Interviewer: The target is an archaeal K Homology domain-containing protein: MRVERINIPKERIAPAIGAGGEVRERIEGETGVELDFDSETGLVMIKGKEENPVGLMTARDVIKAIGRGFSPEKAFGLFNEEIYLDAIDITRYSGKSKKAKTRLKGRVIGRDGKTRRLIEEYTDTSLSIYGKTVACIGFPEKVQVVREAVHMLLDGAPHSAVYNFLEEKKEEAEKPLELWK

The starting nanobody, numbered sequentially along its chain, is: QVQLVESGGGSVQAGGSLRLSCAASGSTSGIVLVGWFRQAPGKEREGVAALSVRDGKTYYANSVKGRFTVSLDNAKNTVYLQMNSLKPEDTALYYCAAFAFIRGSSGGFEEIQYWGQGTQVTVSA

Here is the predicted structure of the unmutated complex.
């Protein structure tokens, strides 16, 4: 029996359990692990058989995604082993400044959420801007496009440059024989 | 991490057929696109056919559309190129290629291209 420990924000424990425990049960059923939640500390213990390392890793990623602000429904995409979770630490750009962090998060979200929605639509991914991270769920090649777009935003690039970049990557994906230049 | 080995090349008369095979060995995790490229003497390498591992969608150069078929056998980790109605202008060294994204050291994903050594196809008039 192997035990993994992960901390998530305390306020995310309730979403990770779900009303009536249905989120916990879904994770346990899909991965074969046992979950133990501590709402006082935000600790989640993930208990699994040593012969089930994939189930342990998947459960950890789903819990991490919920902790990064994703709804359980979006986090469940990670049950597909071809779907990946990625997170960018905003404080690498903002430093310790709360004001800078808030401003950079605003750049990624955009007015009325427009920038976040456009990134998601161009790449067929899900984004969550929560706490000090920008997190993304999707296929690895799409997640990498998102990662680059988010880095551009955090570096201060004009939003138009970011949208042009996203458009270029979408067009390249439609012409794969030209991908290997 | 991935090695690609082509086979099935040879000489054939115009109108004939050949089937190229590309066996993949090693860790194929992260591969999203596999395909065939070719290079004729004195010309640049060009894409011939590709297959998306995610959804099975296929892509063809206009010059081979309707004559060539790319396919994948996941059980054998082998990509095939069925070449029908061959023409002298199809004469080239044919390469198998795989395009992957794998987790990098910095937490992002890195682009990696794997190429085979090539197999010669010669089509005589």
């Amino acid at each position: 029996m192997r035990v993994e420990r992960i901390n998530i924000p305390k306020e995310r424990i309730a979403p990770a359990i779900g009303a009536g425990g249905e989120v916990r049960e879904r994770i346990e059923g899909e991965t074969g692990v046992e979950l133990d939640f501590d709402s006082e500390t935000g600790l989640v213990m993930i208990k699994g058989k040593e012969e089930n390392p994939v189930g342990l890793m998947t459960a950890r990623d789903v819990i991490k995604a919920i902790g990064r602000g994703f709804s359980p429904e979006k986090a469940f995409g990670l049950f597909n082993e071809e779907i990946y979770l990625d997170a960018i630490d905003i404080t690498r750009y903002s430093g310790k400044s709360k004001k800078a962090k808030t401003r950079l998060k605003g750049r990624v979200i955009g007015r009325d959420g427009k920038t976040r929605r456009l990134i998601e639509e161009y790449t067929d991914t899900s984004l969550s801007i929560y706490g000090k991270t920008v997190a993304c769920i999707g296929f690895p090649e799409k997640v990498q496009v998102v990662r680059e777009a988010v880095h551009m935003l955090l570096d201060g690039a004009p939003h138009s440059a970011v949208y042009n970049f996203l458009e270029e990557k979408k067009e390249e994906a439609e012409k794969p024989l030209e991908l290997w230049k | 991490q991935v090695q690609l080995v082509e086979s099935g090349g040879g000489s054939v008369q115009a109108g004939g057929s050949l089937r190229l095979s590309c066996a993949a060995s090693g860790s194929t995790s992260g591969i999203v696109l596999v395909g065939w490229f070719r290079q004729a003497p004195g010309k640049e390498r060009e894409g011939v056919a590709a297959l998306s591992v995610r959804d099975g969608k296929t892509y063809y150069a206009n010059s081979v559309k309707g004559r060539f078929t790319v396919s994948l056998d996941n059980a054998k980790n082998t990509v095939y190129l069925q070449m029908n109605s061959l023409k002298p202008e199809d004469t080239a060294l044919y390469y198998c290629a795989a395009f992957a994204f794998i987790r990098g050291s910095s937490g992002g994903f890195e682009e990696i291209q794997y190429w085979g050594q090539g197999t010669q196809v010669t089509v005589s008039a």

Designer: Every structure here is computed, and every effect on binding is a prediction rather than a measurement.

Interviewer: What does Leu33Ile do in the binder's CDR1?

Designer: It is predicted to be harmless. Like leucine, isoleucine lies against the target's Pro176 and Trp180, so this nonpolar patch seems to accept either shape. The starting design remains the reference.

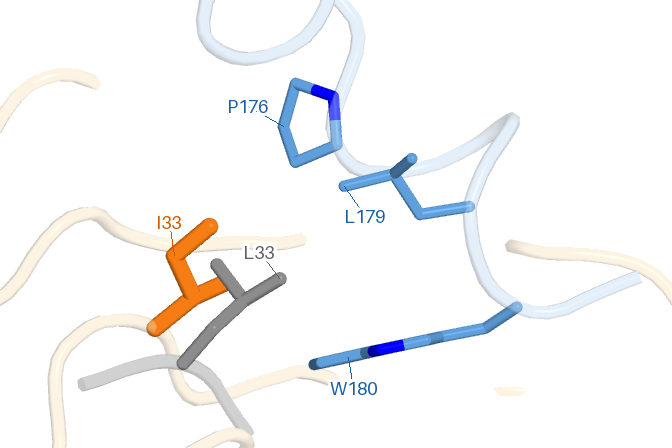
Leu33Ile near the target's Pro176, Leu179 and Trp180, with the old side chain gray, the new one orange and target residues blue. In every panel, a dashed line is a polar contact in that particular model; only those that persist from model to model count as bonds in the text.

Interviewer: And Ala98Tyr, in CDR3?

Designer: That is a predicted gain, and the mutant becomes the reference. Neither alanine nor tyrosine makes a lasting contact with the target here, so the contacts don't explain it.

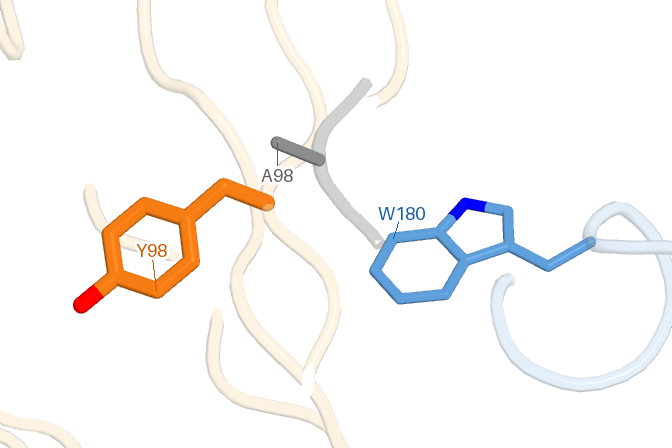
Ala98Tyr with the target's Trp180.

Interviewer: What about Arg54Asn in CDR2 with Ser106Trp in CDR3?

Designer: The pair is predicted to bind far worse. Arg54 forms salt bridges with the target's Glu82 and Glu141 and rests on its Phe139, while Ser106 only grazes its Arg147. The mutant has no reliable docking position. Losing the charge is a plausible cause, but the bulky tryptophan could also contribute.

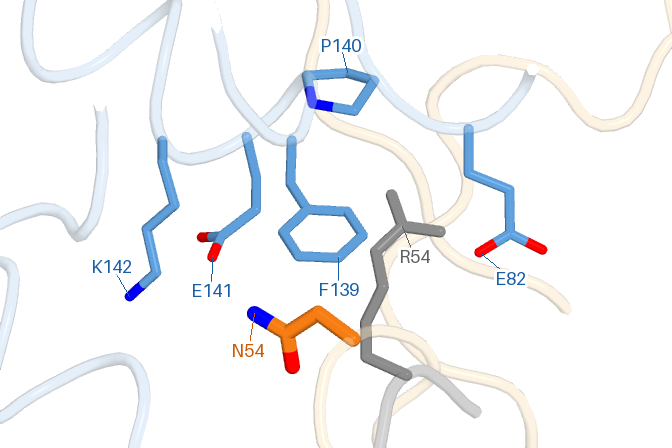
Arg54Asn with the target's Glu82, Phe139 and Glu141.

Interviewer: How does Phe101Tyr fare in CDR3?

Designer: Predicted binding is about the same, so the reference stands. Either ring sits against the target's Pro140 and Glu141. The added hydroxyl brings no evident benefit, even though the binder's Gln113 now touches the target's Trp180.

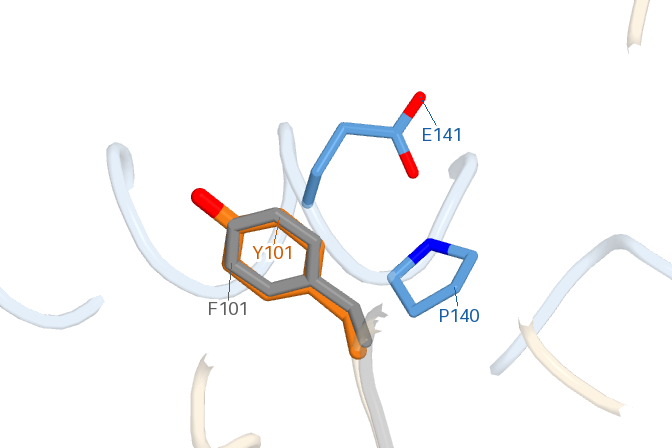
Phe101Tyr beside the target's Pro140 and Glu141.

Interviewer: And Ala97Tyr, at the base of that loop?

Designer: It gives a predicted loss. Alanine has no stable target contact in the reference. Tyrosine reaches the target's Trp180, but the binder's Phe99 loses its hold on that residue, so the new ring may displace a more useful one.

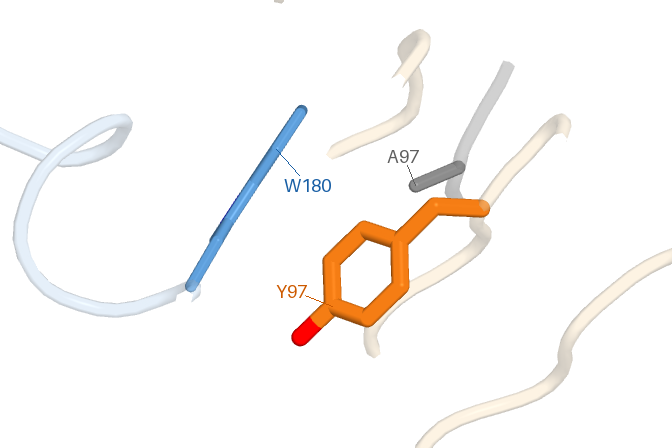
Ala97Tyr beside the target's Trp180.

Interviewer: What happens with Arg54Asn alone?

Designer: The predicted loss is large, so this change does harm even without Ser106Trp. The binder again has no dependable placement. Asparagine is short and neutral, and presumably cannot replace arginine's bridges to the target's Glu82 and Glu141.

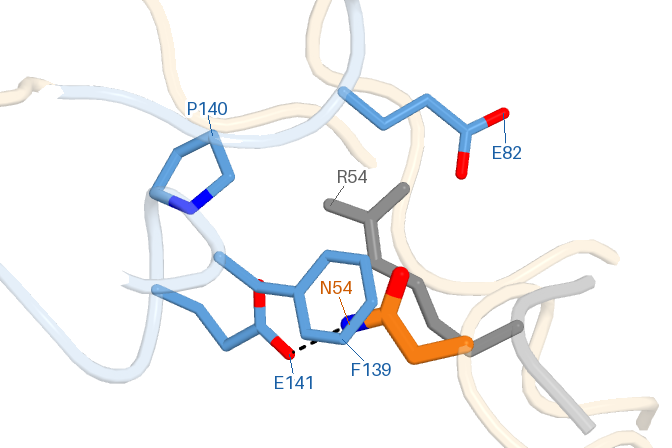
Arg54Asn near the target's Glu82, Phe139 and Glu141.

Interviewer: Take Arg103Phe with Gly107Tyr, both in CDR3.

Designer: Together they are predicted to be very harmful. In the reference, Arg103 brushes the target's Tyr84, Leu85 and Asp86, and Gly107 brushes its Asp86 and Arg147. With the two rings, no convincing complex emerges. Removing a positive charge near Asp86 or crowding the loop could each be responsible.

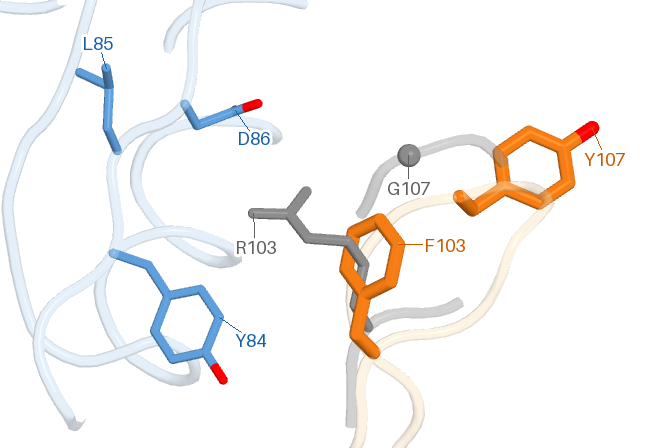
Arg103Phe and Gly107Tyr with the target's Tyr84, Leu85 and Asp86.

Interviewer: What about Leu33Asp with Arg54Gln?

Designer: This mutant is predicted to bind much worse, and where it sits is uncertain. Aspartate puts a charge where leucine covers the target's Pro176 and Trp180, while glutamine removes the charge that pairs with its Glu82 and Glu141. Both look unsuitable, though their effects can't be separated.

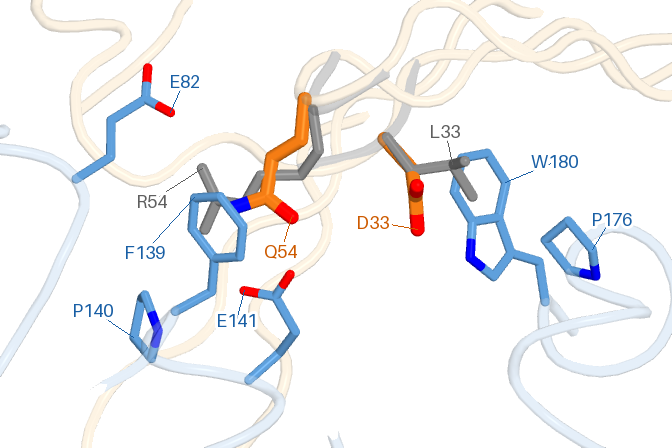
Arg54Gln and Leu33Asp, laid onto the reference's pose, with the target's Glu82, Glu141, Pro176 and Trp180.

Interviewer: And Arg54Leu with Ala97Glu?

Designer: They bring a large predicted loss, with no trustworthy binding position. Leucine might suit the target's Phe139, but it cannot form arginine's salt bridges. Glutamate also adds bulk and charge at binder position 97, where alanine has no regular target contact.

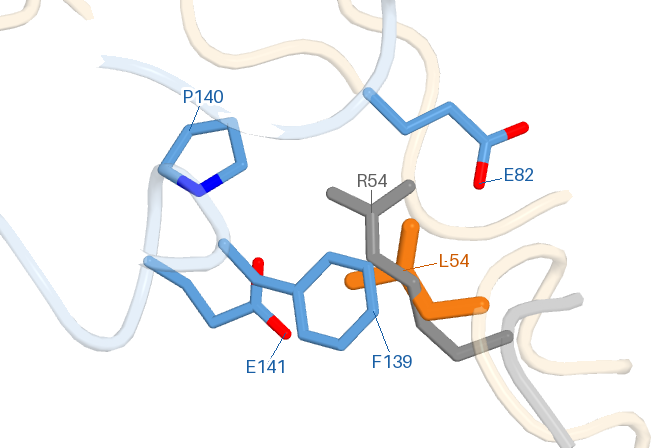
Arg54Leu with the target's Glu82, Phe139 and Glu141.

Interviewer: How do Phe101Pro and Gly107Lys do?

Designer: Binding is predicted to be far worse, and the complex is poorly defined. Proline removes the ring lying on the target's Pro140 and Glu141 and constrains the backbone. Lysine replaces a flexible glycine with a positive side chain near the target's Arg147. Either might disrupt CDR3.

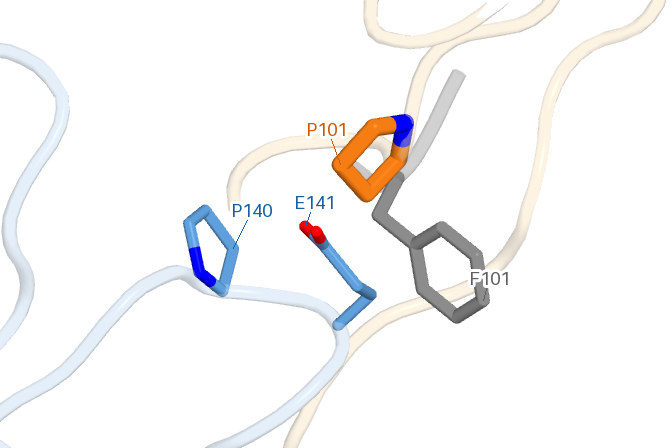
Phe101Pro beside the target's Pro140 and Glu141.

Interviewer: What about Arg54Thr with Gly108Ala in CDR3?

Designer: That combination is predicted to be strongly harmful, leaving no clear docking arrangement. Threonine lacks the reach and charge to pair with the target's glutamates. Gly108 only skims the target's Gln144 and Arg147, and alanine's share of the loss is unknown.

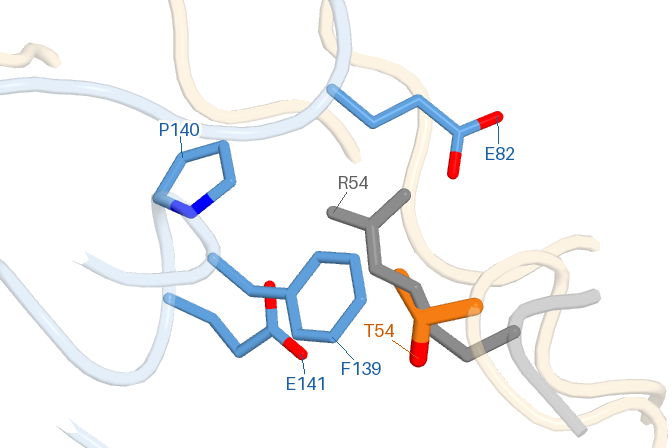
Arg54Thr with the target's Glu82, Phe139 and Glu141.

Interviewer: And Ser106Gly with Phe109Leu, in the same loop?

Designer: The mutant is predicted to bind worse. Phe109 nestles against the target's Tyr84, Pro140 and Val143, with a backbone hydrogen bond to its Gln144. Leucine touches Tyr84, Pro140 and Gln144 but loses Val143 and that bond, suggesting it fills the site less well. Glycine also gives up serine's light touch on the target's Arg147, so the cause may be shared. A new contact between the binder's Tyr59 and the target's Glu174 doesn't compensate.

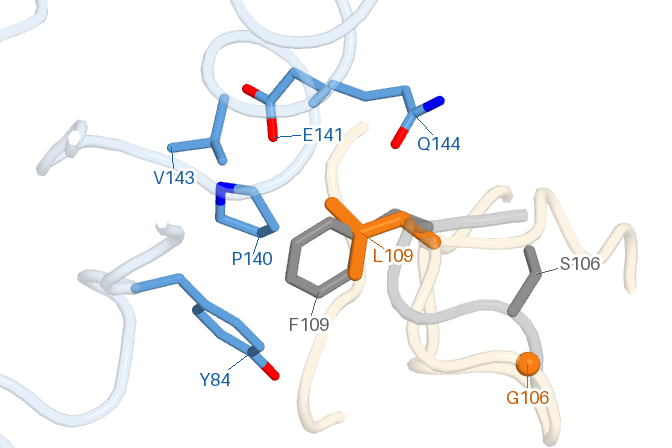
Phe109Leu and Ser106Gly with the target's Tyr84, Pro140, Val143 and Gln144.

Interviewer: What does Arg54Trp do?

Designer: It causes a large predicted loss. Tryptophan could in principle stack on the target's Phe139, yet the mutant finds no credible placement. Size and aromatic surface apparently cannot replace the salt bridges to Glu82 and Glu141.

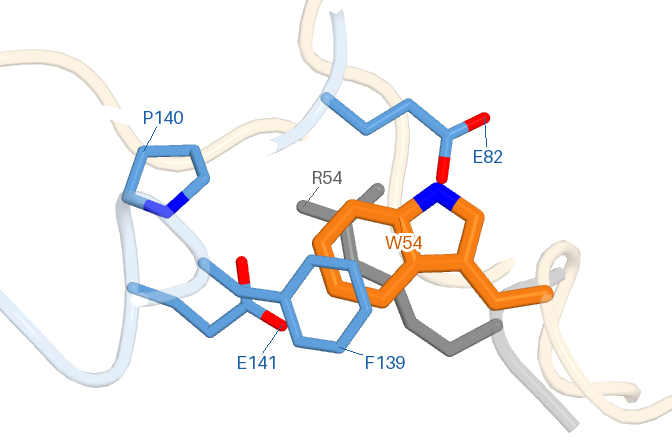
Arg54Trp, laid onto the reference's pose, with the target's Glu82, Phe139 and Glu141.

Interviewer: How about Val32Tyr in CDR1 with Phe99Met in CDR3?

Designer: These are predicted to be helpful together, and both enter the reference. Tyrosine keeps valine's contact with the target's Glu141. Methionine touches its Leu179 as well as Trp180, where phenylalanine meets only Trp180, perhaps because a flexible chain fits this surface more closely. The binder's Ala50, Phe101 and Gln113 also pick up the target's Leu177, Gln144 and Trp180 respectively, while its Tyr59 loses Leu177. Neither change can take the credit alone.

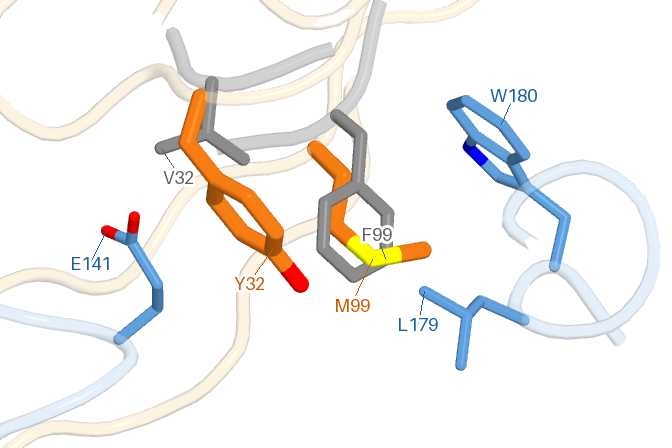
Phe99Met and Val32Tyr with the target's Glu141, Leu179 and Trp180.

Interviewer: And Leu33Val?

Designer: The prediction is essentially unchanged, so the reference keeps leucine. The smaller valine still covers the target's Pro176 and Trp180, while the binder's Ala50 trades Trp180 for Pro176. Nonpolar character seems to matter more here than exact size.

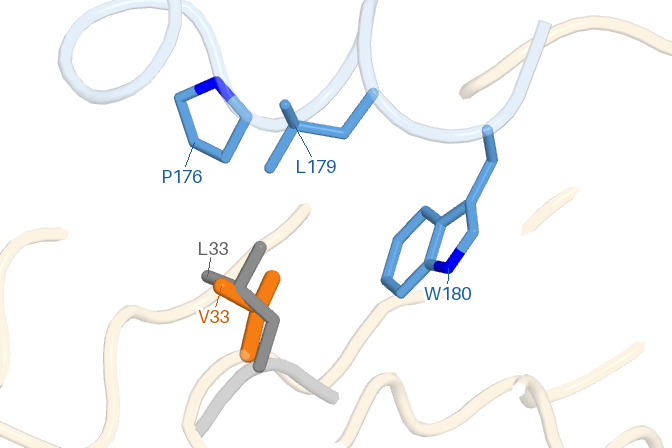
Leu33Val beside the target's Pro176, Leu179 and Trp180.

Interviewer: What about Arg54Tyr with Ser106Asn?

Designer: The result is a large predicted loss. Tyrosine lies against the target's Glu82, Phe139, Pro140 and Glu141, but the salt bridges are gone. Asparagine loses serine's faint contact with the target's Arg147 and may contribute. As with the other neutral replacements for Arg54, the missing charge is the likely problem.

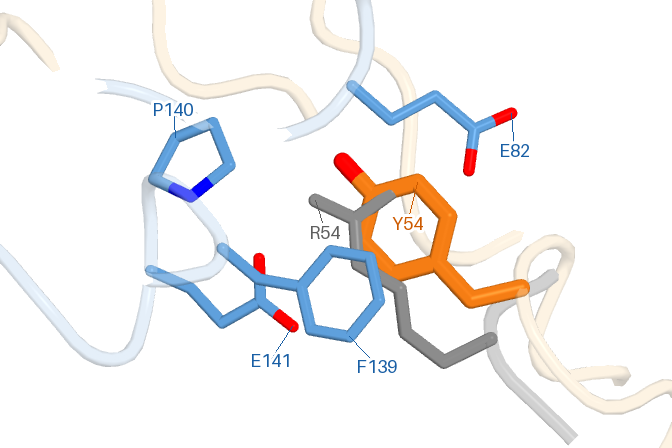
Arg54Tyr with the target's Glu82, Phe139, Pro140 and Glu141.

Interviewer: How do Met99Ile and Glu111Lys fare in CDR3?

Designer: The mutant is predicted to bind better and becomes the reference. Isoleucine keeps methionine's contacts with the target's Leu179 and Trp180. Glu111 has no consistent partner on the target, whereas lysine hydrogen-bonds to the Leu179 backbone, plausibly because its amine can donate to a carbonyl as glutamate cannot. The binder's Gln113 adds a hydrogen bond to the Trp180 backbone, and its Leu33 reaches Leu179. The gain belongs to the pair.

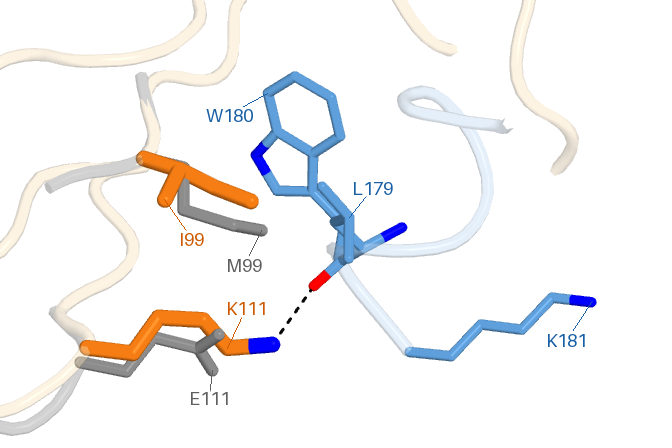
Met99Ile and Glu111Lys with the target's Leu179, Trp180 and Lys181.

Interviewer: And Ala50Trp in CDR2 with Ser106Tyr?

Designer: They are predicted to be very harmful. Tryptophan touches the target's Leu177 and Trp180, just as alanine does. Tyr106 leaves the target's Arg147 and makes a backbone hydrogen bond to its Lys64. The binder's Arg103 and Gly104 now meet the target's Met57 and Arg60, and its Tyr32 meets Leu179. This suggests the added bulk shifts the binder into a less favorable arrangement, though either change could be responsible.

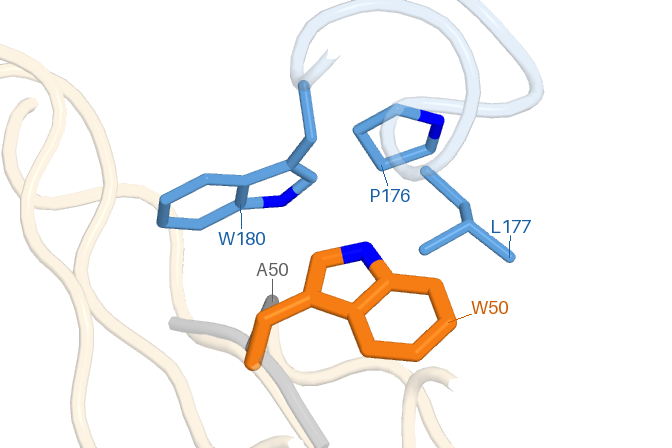
Ala50Trp, with the old binder laid onto the new pose, beside the target's Pro176, Leu177 and Trp180.

Interviewer: Which design comes out best overall?

Designer: The one carrying Val32Tyr, Ala98Tyr, Phe99Ile and Glu111Lys. It has a confidently modelled interface and is predicted to bind far better than the start. Its sequence is: QVQLVESGGGSVQAGGSLRLSCAASGSTSGIYLVGWFRQAPGKEREGVAALSVRDGKTYYANSVKGRFTVSLDNAKNTVYLQMNSLKPEDTALYYCAYIAFIRGSSGGFEKIQYWGQGTQVTVSA

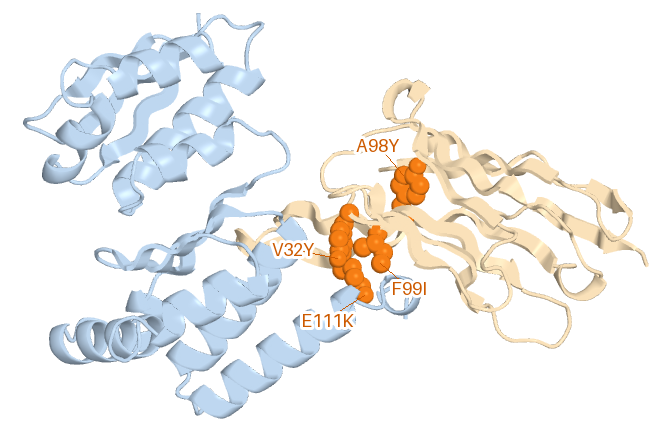
The whole final complex, with the target pale blue, the binder pale orange and side chains that differ from the start as orange spheres.

Interviewer: So what does this target want from a binder?

Designer: The predictions favor arginine at binder position 54, bridging the target's Glu82 and Glu141. They also favor an aromatic ring at binder position 101 against Pro140 and Glu141, and keeping Phe109 against Tyr84, Pro140, Val143 and Gln144. In the best design, the binder's Tyr32 also touches Glu141, and its Arg103 pairs with Asp86.

The target's tail, from Pro176 to Trp180, suits nonpolar side chains: leucine, isoleucine or valine at binder position 33 and isoleucine at 99, alongside the binder's Phe37, Tyr59 and Trp115. The binder's Lys111 and Gln113 hydrogen-bond to that tail's backbone, and its Tyr98 makes a backbone hydrogen bond to Trp180 in the final complex.

The predictions argue most clearly against neutral replacements for Arg54, and also against a bulky ring at binder position 97. Charge at 33, proline at 101, and larger side chains at 50 or 106 to 108 deserve caution, although those appear only in paired changes.